Mutating a minibinder against a Longimonas peptidyl-prolyl isomerase

The target is a peptidyl-prolyl cis-trans isomerase from Longimonas.

Target sequence: MPSTTVATAQPGDTVEIDFVGRFEDGEVFDSSEERGPITFTIGGEAVIEGLQNIVKGMEPGETKAEEVPPEHAYGHRRSDMVKEIERAHLPDDMDPEVGVALRLRLDNGRRVKAFVSKMTEDTVTIDANHPLAGQTLTFEVTLNAILDEEPVGEAE

Starting minibinder sequence: QPRKIKEIRFRRNSGPGSPNELIRRVIYELSPDLAAVISRPRFLGYLEVGLFVYDPDDLDRPLKEIVSYIVTTFRKAEERVRRLARKYPGVELQ

Modelled complex:
Amino acid sequence: MPSTTVATAQPGDTVEIDFVGRFEDGEVFDSSEERGPITFTIGGEAVIEGLQNIVKGMEPGETKAEEVPPEHAYGHRRSDMVKEIERAHLPDDMDPEVGVALRLRLDNGRRVKAFVSKMTEDTVTIDANHPLAGQTLTFEVTLNAILDEEPVGEAE
Amino acid sequence: QPRKIKEIRFRRNSGPGSPNELIRRVIYELSPDLAAVISRPRFLGYLEVGLFVYDPDDLDRPLKEIVSYIVTTFRKAEERVRRLARKYPGVELQ
């Protein structure tokens, strides 16, 4: 009798997945339907820890859904990354509205991306948090394959 | 209603530990030299909607970014494009 175990995704493996990412209210914020299947190596830094943790131990063809708290997703919101600015202090050529992306220079010379999160008659609120910071997210993940080698793509 | 004029998709291998994902840009014509572009960063996260002046003979290279927006869903990105299309209804910018 052959002794057979089904391979499971492990740290260091390159995997291909399908996924759906949802907010707590069920609205989809990201999915492989929009961007196609994704391929990554488990243990890297570019894919959030929570998604990688779901995939570890999965068999090809398996689907799992799990909640991912902010500390394993895009982090907690920081109030010191939110600033309220008087509209009178804005440059005259700025036309702010909610959602506008801004590139800010910090006092230490670093550049950060932020966005207008709120406006009133007198103020504009600038938010440099990741847009999904503070969110508990739900990911439904299907492991399509554990790949033998790094993926090779063709540019369109 | 804005017309989608191009969608660019390709996989990018960024090296060990990085996602090799389908990169997607969706380009909508608002006027003969003005386009709204939906793009997603190569990592999971937010979307950007950019308003660009572009050369009609070179749709892959925008000439100038006028403004960009951060949104969290593709639905919100499309809503942003529709709002921009209403502000720029296919007439010349002056």
């Amino acid at each position: 009798m052959p002794s057979t175990t089904v391979a499971t995704a492990q740290p260091g493996d390159t995997v291909e997945i399908d996924f759906v990412g949802r907010f707590e209210d069920g609205e989809v914020f990201d999915s492989s339907e929009e961007r196609g299947p994704i391929t990554f190596t488990i243990g890297g830094e570019a894919v959030i820890e929570g998604l990688q943790n779901i995939v570890k131990g999965m068999e090809p063809g398996e689907t799992k859904a799990e909640e991912v708290p902010p500390e394993h997703a895009y982090g907690h919101r920081r109030s010191d990354m939110v600033k309220e600015i008087e509209r009178a202090h804005l440059p005259d050529d700025m036309d702010p509205e909610v959602g506008v992306a801004l590139r800010l220079r910090l006092d230490n010379g670093r550049r950060v991306k932020a966005f207008v999160s709120k406006m009133t008659e007198d103020t504009v609120t600038i938010d440099a948090n990741h847009p999904l910071a503070g969110q508990t997210l739900t990911f439904e993940v299907t492991l399509n394959a554990i790949l033998d080698e790094e993926p090779v793509g063709e540019a369109e | 209603q804005p017309r989608k004029i191009k969608e660019i998709r390709f996989r990018r291998n960024s090296g060990p530990g990085s996602p090799n994902e389908l990169i997607r840009r969706v380009i909508y014509e608002l006027s003969p030299d003005l386009a709204a572009v939906i793009s997603r960063p190569r990592f999971l996260g937010y979307l950007e909607v950019g308003l660009f002046v572009y050369d009609p003979d070179d749709l892959d290279r925008p000439l100038k970014e006028i403004v960009s927006y951060i949104v969290t869903t593709f639905r919100k990105a499309e809503e942003r494009v529709r709002r921009l299309a209403r502000k720029y209804p296919g007439v010349e910018l002056q």

Every structure and binding outcome here is a computational prediction, and none has been measured in an assay.

Would the binder mutations Y69F and T72V disrupt binding to the target?

Result: No, they are predicted to enhance it, and this mutant becomes the incumbent, the best design so far and the base for further mutations. On the binder's fifth strand, F69 gives up tyrosine's hydrogen bond to target E97 but still rests against E97, G99 and V100. In the following loop, V72 keeps threonine's contact with target L132 and adds F23. A fully nonpolar side chain plausibly suits those hydrophobic neighbours, though either mutation could carry the gain.

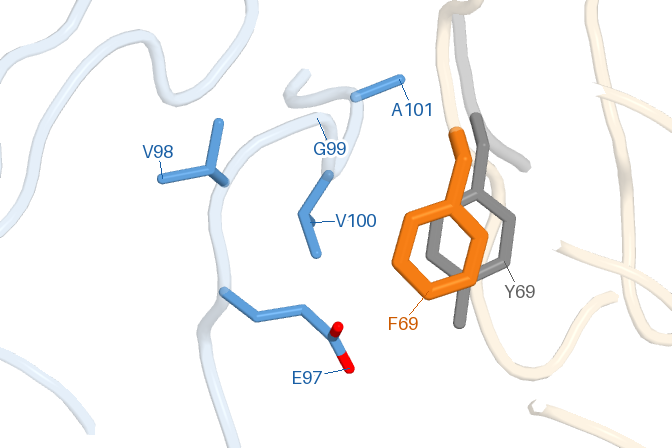
Y69F beside target residues E97 to A101, with the old side chain in gray, the new one in orange and the target's residues in blue. Here and below, any dashes link polar atoms that lie close in one sampled model; the discussion ignores those that don't recur across predictions.

How do N13L and R42D affect the binder's recognition of the target?

Result: Predicted recognition suffers. Loop position 13 has no lasting contact either way. D42 trades arginine's glancing contact with target R35 for a hydrogen bond to H130, but binder F43 leaves target F19, and binder L44 leaves target D30 and F139. The lost packing may outweigh the new bond.

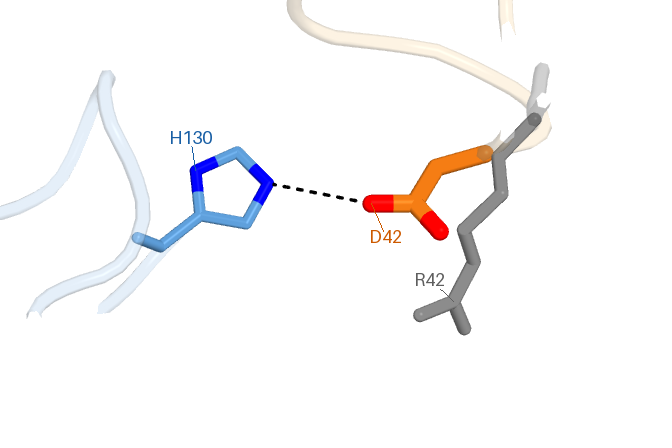
R42D on the binder, shown with target H130.

What happens to binding when Y46S and F69D go in?

Result: Predicted binding decreases sharply, and the mutant cannot be placed reliably on the target. In the incumbent, loop residue Y46 leans on target P131, and F69 covers target E97, G99 and V100. Removing both rings probably strips away useful packing, and aspartate may also repel E97.

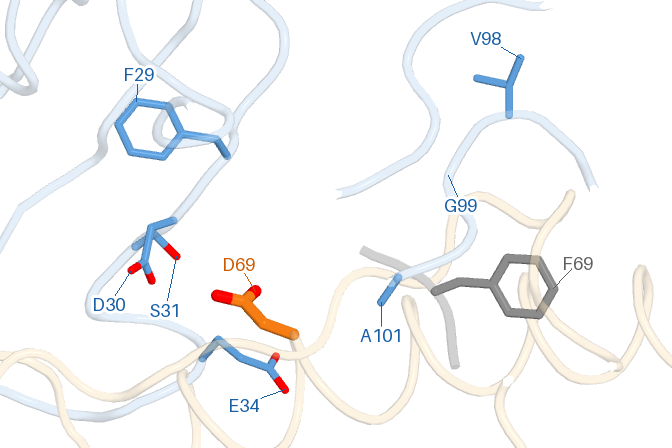
F69D laid onto the incumbent's pose, with target residues including F29, D30, E34, V98 and G99.

Does the mutant with F10Y and F69V bind more tightly than the incumbent?

Result: No, it is predicted to bind less tightly. Loop position 10 loses its contact with target A155. V69 still meets target G99 and V100 but no longer reaches E97, and binder V72 slips off target L132. Valine may be too small to replace the ring, though its effect is not isolated.

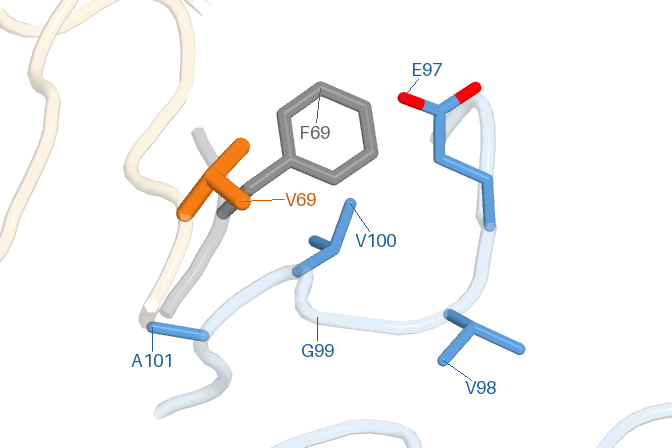
F69V alongside the target stretch from E97 to A101.

Where does N13P with P41Y belong: stronger binder, weaker binder or no change?

Result: A stronger binder, by prediction, and the new incumbent. Neither position had a lasting contact before. Now P13, in a loop, only grazes target T39, and Y41, on the third strand, grazes target R35. The benefit may come from a shift in the binder's placement: its R42 gains hydrogen bonds to target R35 and T39, and its F43 reaches target I48, while its L44 leaves target F19, D30 and Y74.

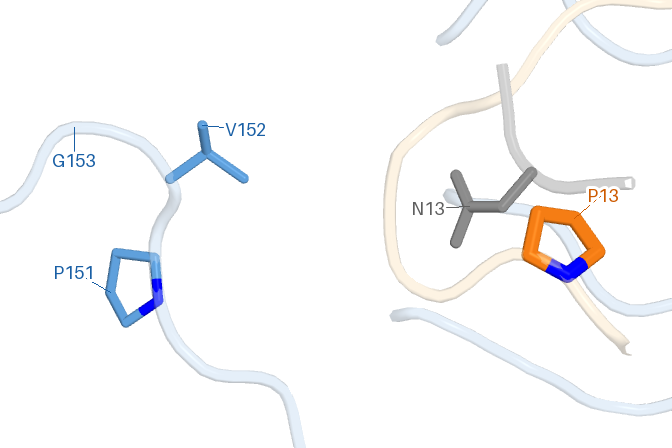
N13P, shown with target P151, V152 and G153.

Would F10Y together with K87N disrupt binding?

Result: No, modelled binding improves, and both mutations join the incumbent. Position 10 has no stable partner before or after, and N87, on the helix, gives up lysine's salt bridge to target D95, so local contacts do not explain the gain. It may come from a binder loop settling onto a target strand: S14 meets target T39, P16 meets target T41, and G15 forms a backbone hydrogen bond with T41.

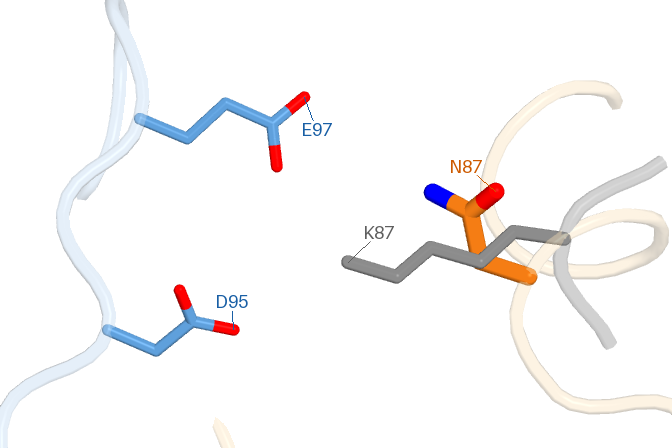
K87N, shown with target D95 and E97.

What do L44G and F74R do to recognition?

Result: Recognition is predicted to suffer badly. G44 keeps leucine's backbone hydrogen bond to target H130, but glycine may loosen this loop. On the helix, R74 only brushes target E34, where phenylalanine sat snugly, and the opposite charges yield no salt bridge. Binder G15 also loses its bond to target T41.

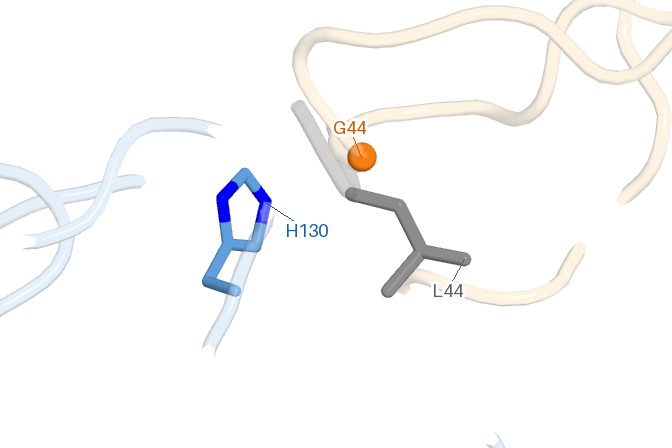
L44G, shown with target H130.

Suppose P19I and L44V are introduced. What happens to binding?

Result: Computed binding falls steeply. Loop residue P19 lay against target A46, whereas I19 finds no lasting partner. V44 loses the backbone bond to target H130 and merely skims D30 and R35. Losing proline's rigidity and adding a branch next to the backbone could each distort a contact loop.

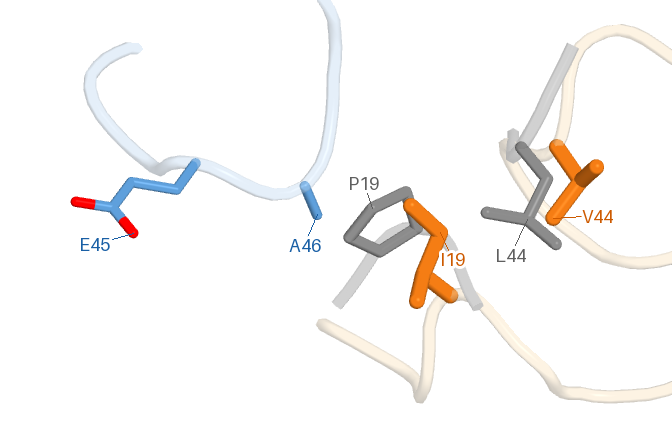
L44V and P19I, shown with target E45 and A46.

Does a mutant carrying G17R and S18W hold the target more tightly than the incumbent?

Result: No, far less tightly in the prediction. The small original loop residues lightly touch target E45 and A46, and their bulky replacements make no stable contact. The binder shifts, and its residues 14 to 16 let go of target T39 and T41, suggesting that this turn cannot accommodate so much bulk.

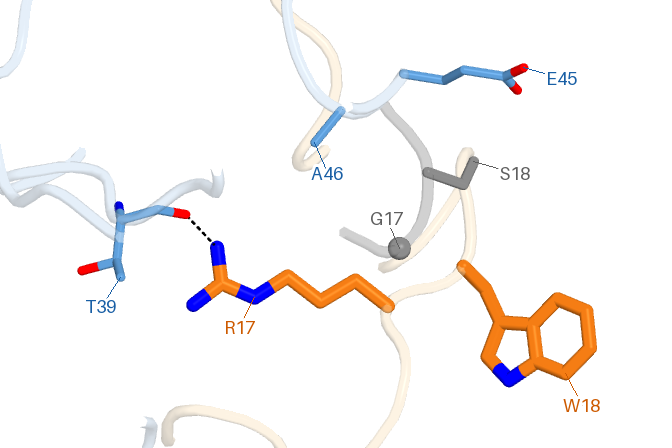
G17R and S18W, shown with target T39, E45 and A46.

Do F74A and R80G give a stronger binder, a weaker binder or no change?

Result: A much weaker predicted binder, with no dependable bound arrangement. The mutations remove the ring that lies against target E34 and the arginine that forms a salt bridge with target E97 and a hydrogen bond to the V98 backbone. Glycine may also destabilise the binder's helix.

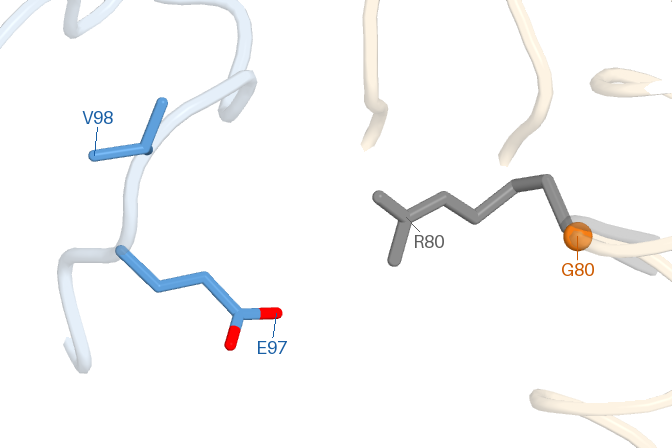
R80G, shown with target E97 and V98.

Would S14Y and F43L disrupt binding?

Result: Yes, predicted binding is severely disrupted. In the incumbent, loop residue F43 sits in a hydrophobic pocket formed by target F19, I38, V47, I48, L51 and F139. L43 lies against target H130 instead, which suggests that being hydrophobic is not enough to fill this site. Y14 also loses serine's contact with target T39, so both mutations may contribute.

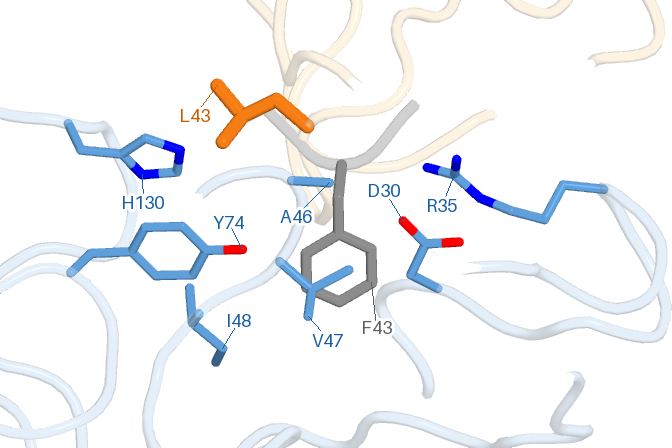
F43L with target residues including R35, V47, I48 and H130.

How well does the binder recognise its target with F43W and R80H?

Result: Modelled recognition is far poorer. W43 also misses the pocket, resting on target H130 with a backbone hydrogen bond to R35, perhaps because its double ring is too large. Meanwhile H80, shorter than arginine and mostly uncharged, loses the links to target E97 and V98.

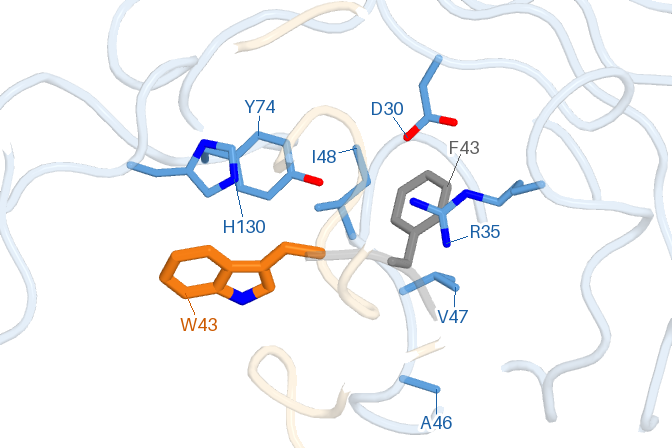
F43W with target residues including R35, V47, I48 and H130.

What becomes of binding with F43Y and F69R?

Result: It is predicted to drop greatly, and no trustworthy placement emerges. Tyrosine would bring a hydroxyl into the nonpolar pocket that F43 occupies, while arginine replaces the flat ring over target G99 and V100 with a flexible, charged chain. Either could be costly.

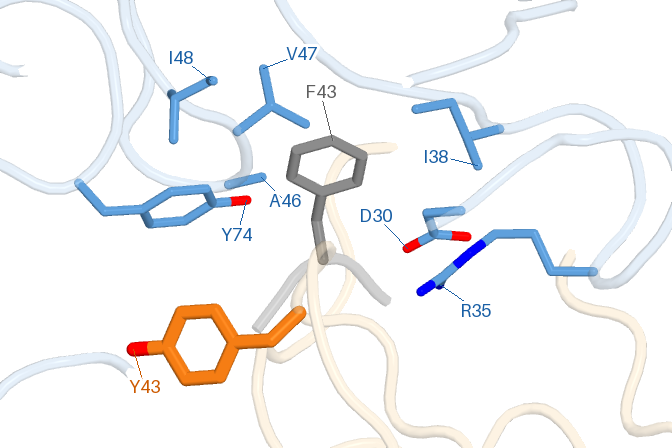
F43Y with target residues including I38, A46, V47 and I48.

Is the mutant with R24Y and F69Y a tighter binder than the incumbent?

Result: No, it is expected to bind much less tightly. On the second strand, Y24 turns a faint contact with target E34 into a hydrogen bond and settles against E34 and R35. Y69 covers target G99 and V100 just as F69 did. Nothing here looks harmful locally, but binder residues 14 to 16 lose their hold on target T39 and T41, which may matter more.

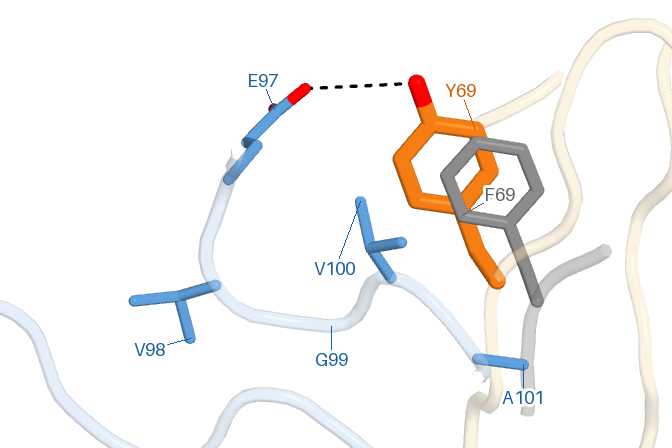
F69Y alongside target residues E97 to A101.

Which bin fits R42W with V72A: stronger, weaker or unchanged?

Result: Weaker, by a large predicted margin. W42 keeps the backbone bond to target R35 and touches A46 and V47, but lacks arginine's hydrogen bond to the T39 backbone. A72 contacts target F23 in place of L132. Binder residues 14 to 16 detach again, possibly because R42 helped align them along the target strand.

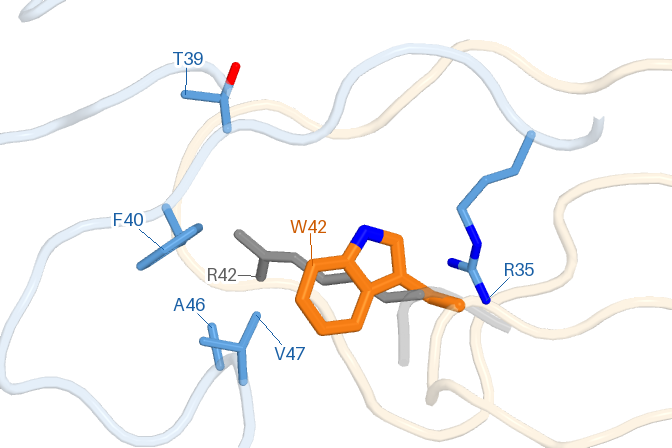
R42W with target R35, T39, F40, A46 and V47.

Would S18G and S68A interfere with binding?

Result: Yes, heavily, according to the prediction. G18 loses serine's light touch on target E45 and A46, while A68, on the fifth strand, retains its backbone pairing with target A101. The binder shifts and its residues 14 to 16 come away. Extra loop flexibility is one possible cause, but the local changes hardly explain so large a loss.

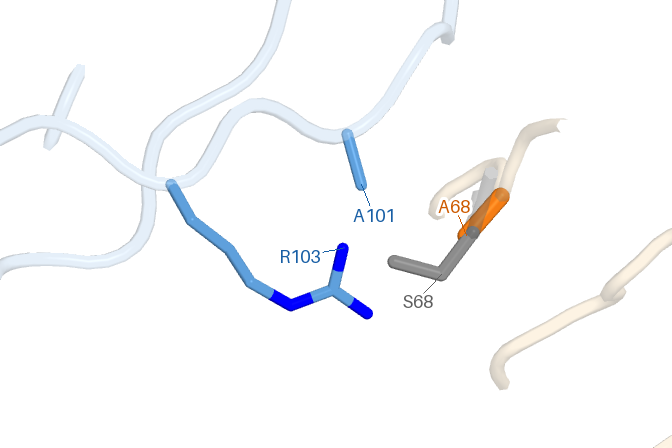
S68A, shown with target A101 and R103.

What is the effect of R24H and L44E on recognition?

Result: Computed recognition deteriorates markedly. H24, like arginine, stays on the fringe of target E34, and also brushes R35. E44 loses the backbone hydrogen bond to target H130, and binder residues 14 to 16 release their strand. A negative charge beside the pocket-filling F43 may unsettle its loop.

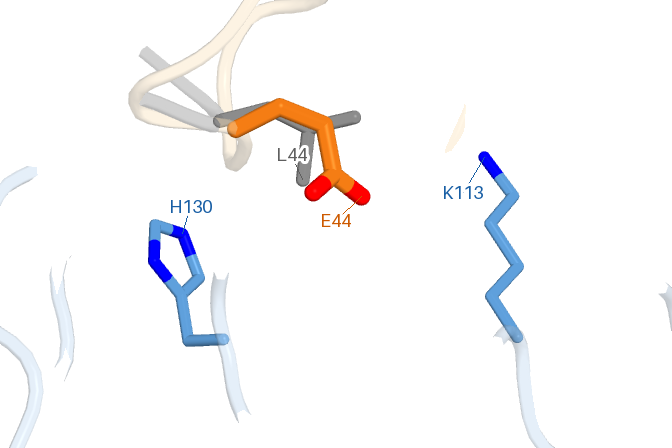
L44E, shown with target K113 and H130.

If R12K and V72P are introduced, how does binding respond?

Result: Predicted binding decreases drastically, leaving the bound position uncertain. R12K conserves the charge of a loop residue that only skims target P37. V72P replaces the side chain against target L132 and constrains the backbone just after the fifth strand, making it the likelier, though unproven, cause.

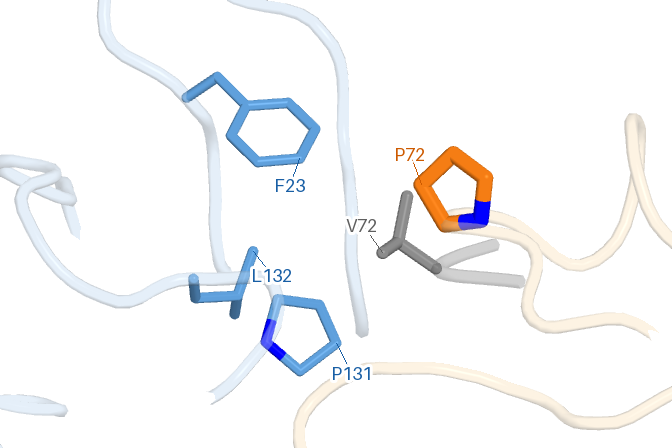
V72P, shown with target F23, P131 and L132.

The best design overall is the sixth mutant, which carries F10Y, N13P, P41Y, Y69F, T72V and K87N. It is predicted to bind far better than the starting design, with a confidently modelled interface.

Final sequence: QPRKIKEIRYRRPSGPGSPNELIRRVIYELSPDLAAVISRYRFLGYLEVGLFVYDPDDLDRPLKEIVSFIVVTFRKAEERVRRLARNYPGVELQ

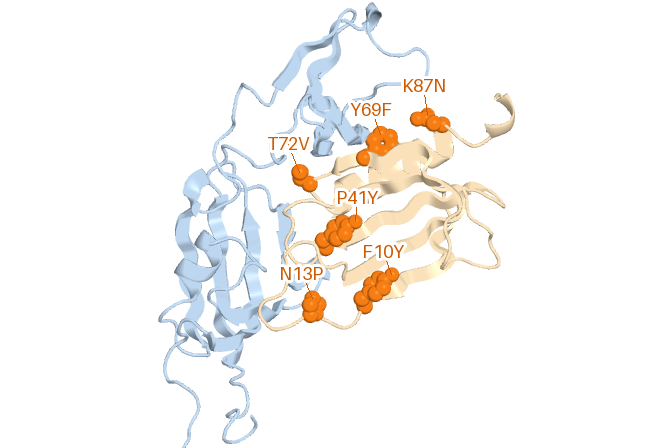
The whole final complex, with the target in pale blue, the binder in pale orange and the side chains that differ from the start as orange spheres.

What does this target want from a binder? Because mutations come in pairs, the preferences at single positions are inferences. The predictions favor phenylalanine at binder position 43, in the pocket lined by target F19, I38, V47, I48, L51 and F139. Mutants with leucine, tryptophan or tyrosine there all fare much worse. Around it, they favor arginine at 42 to reach the target T39 backbone, leucine at 44 with its backbone bonded to target H130, and a ring at 46 against target P131.

They also favor backbone pairing. Binder S68 and I70 bond to target A101 and G99, supported by nonpolar side chains, with phenylalanine preferred at 69 and valine at 72. Binder G15 bonds to target T41 from a loop of small residues and prolines, and every later mutant that can be placed on the target loses this bond.

Around these contacts, the favored design meets the target's acidic residues with arginine, using R40 for target D30 and E34, and R80 and R83 for target E97. Binder E48 pairs with target K113, and binder F74 lies against target E34, while the salt bridge from position 87 appears dispensable. The predictions argue against charges at 44 or 69, proline at 72, stripping the side chains from 74 and 80, and adding bulk or flexibility to the loop from 14 to 19.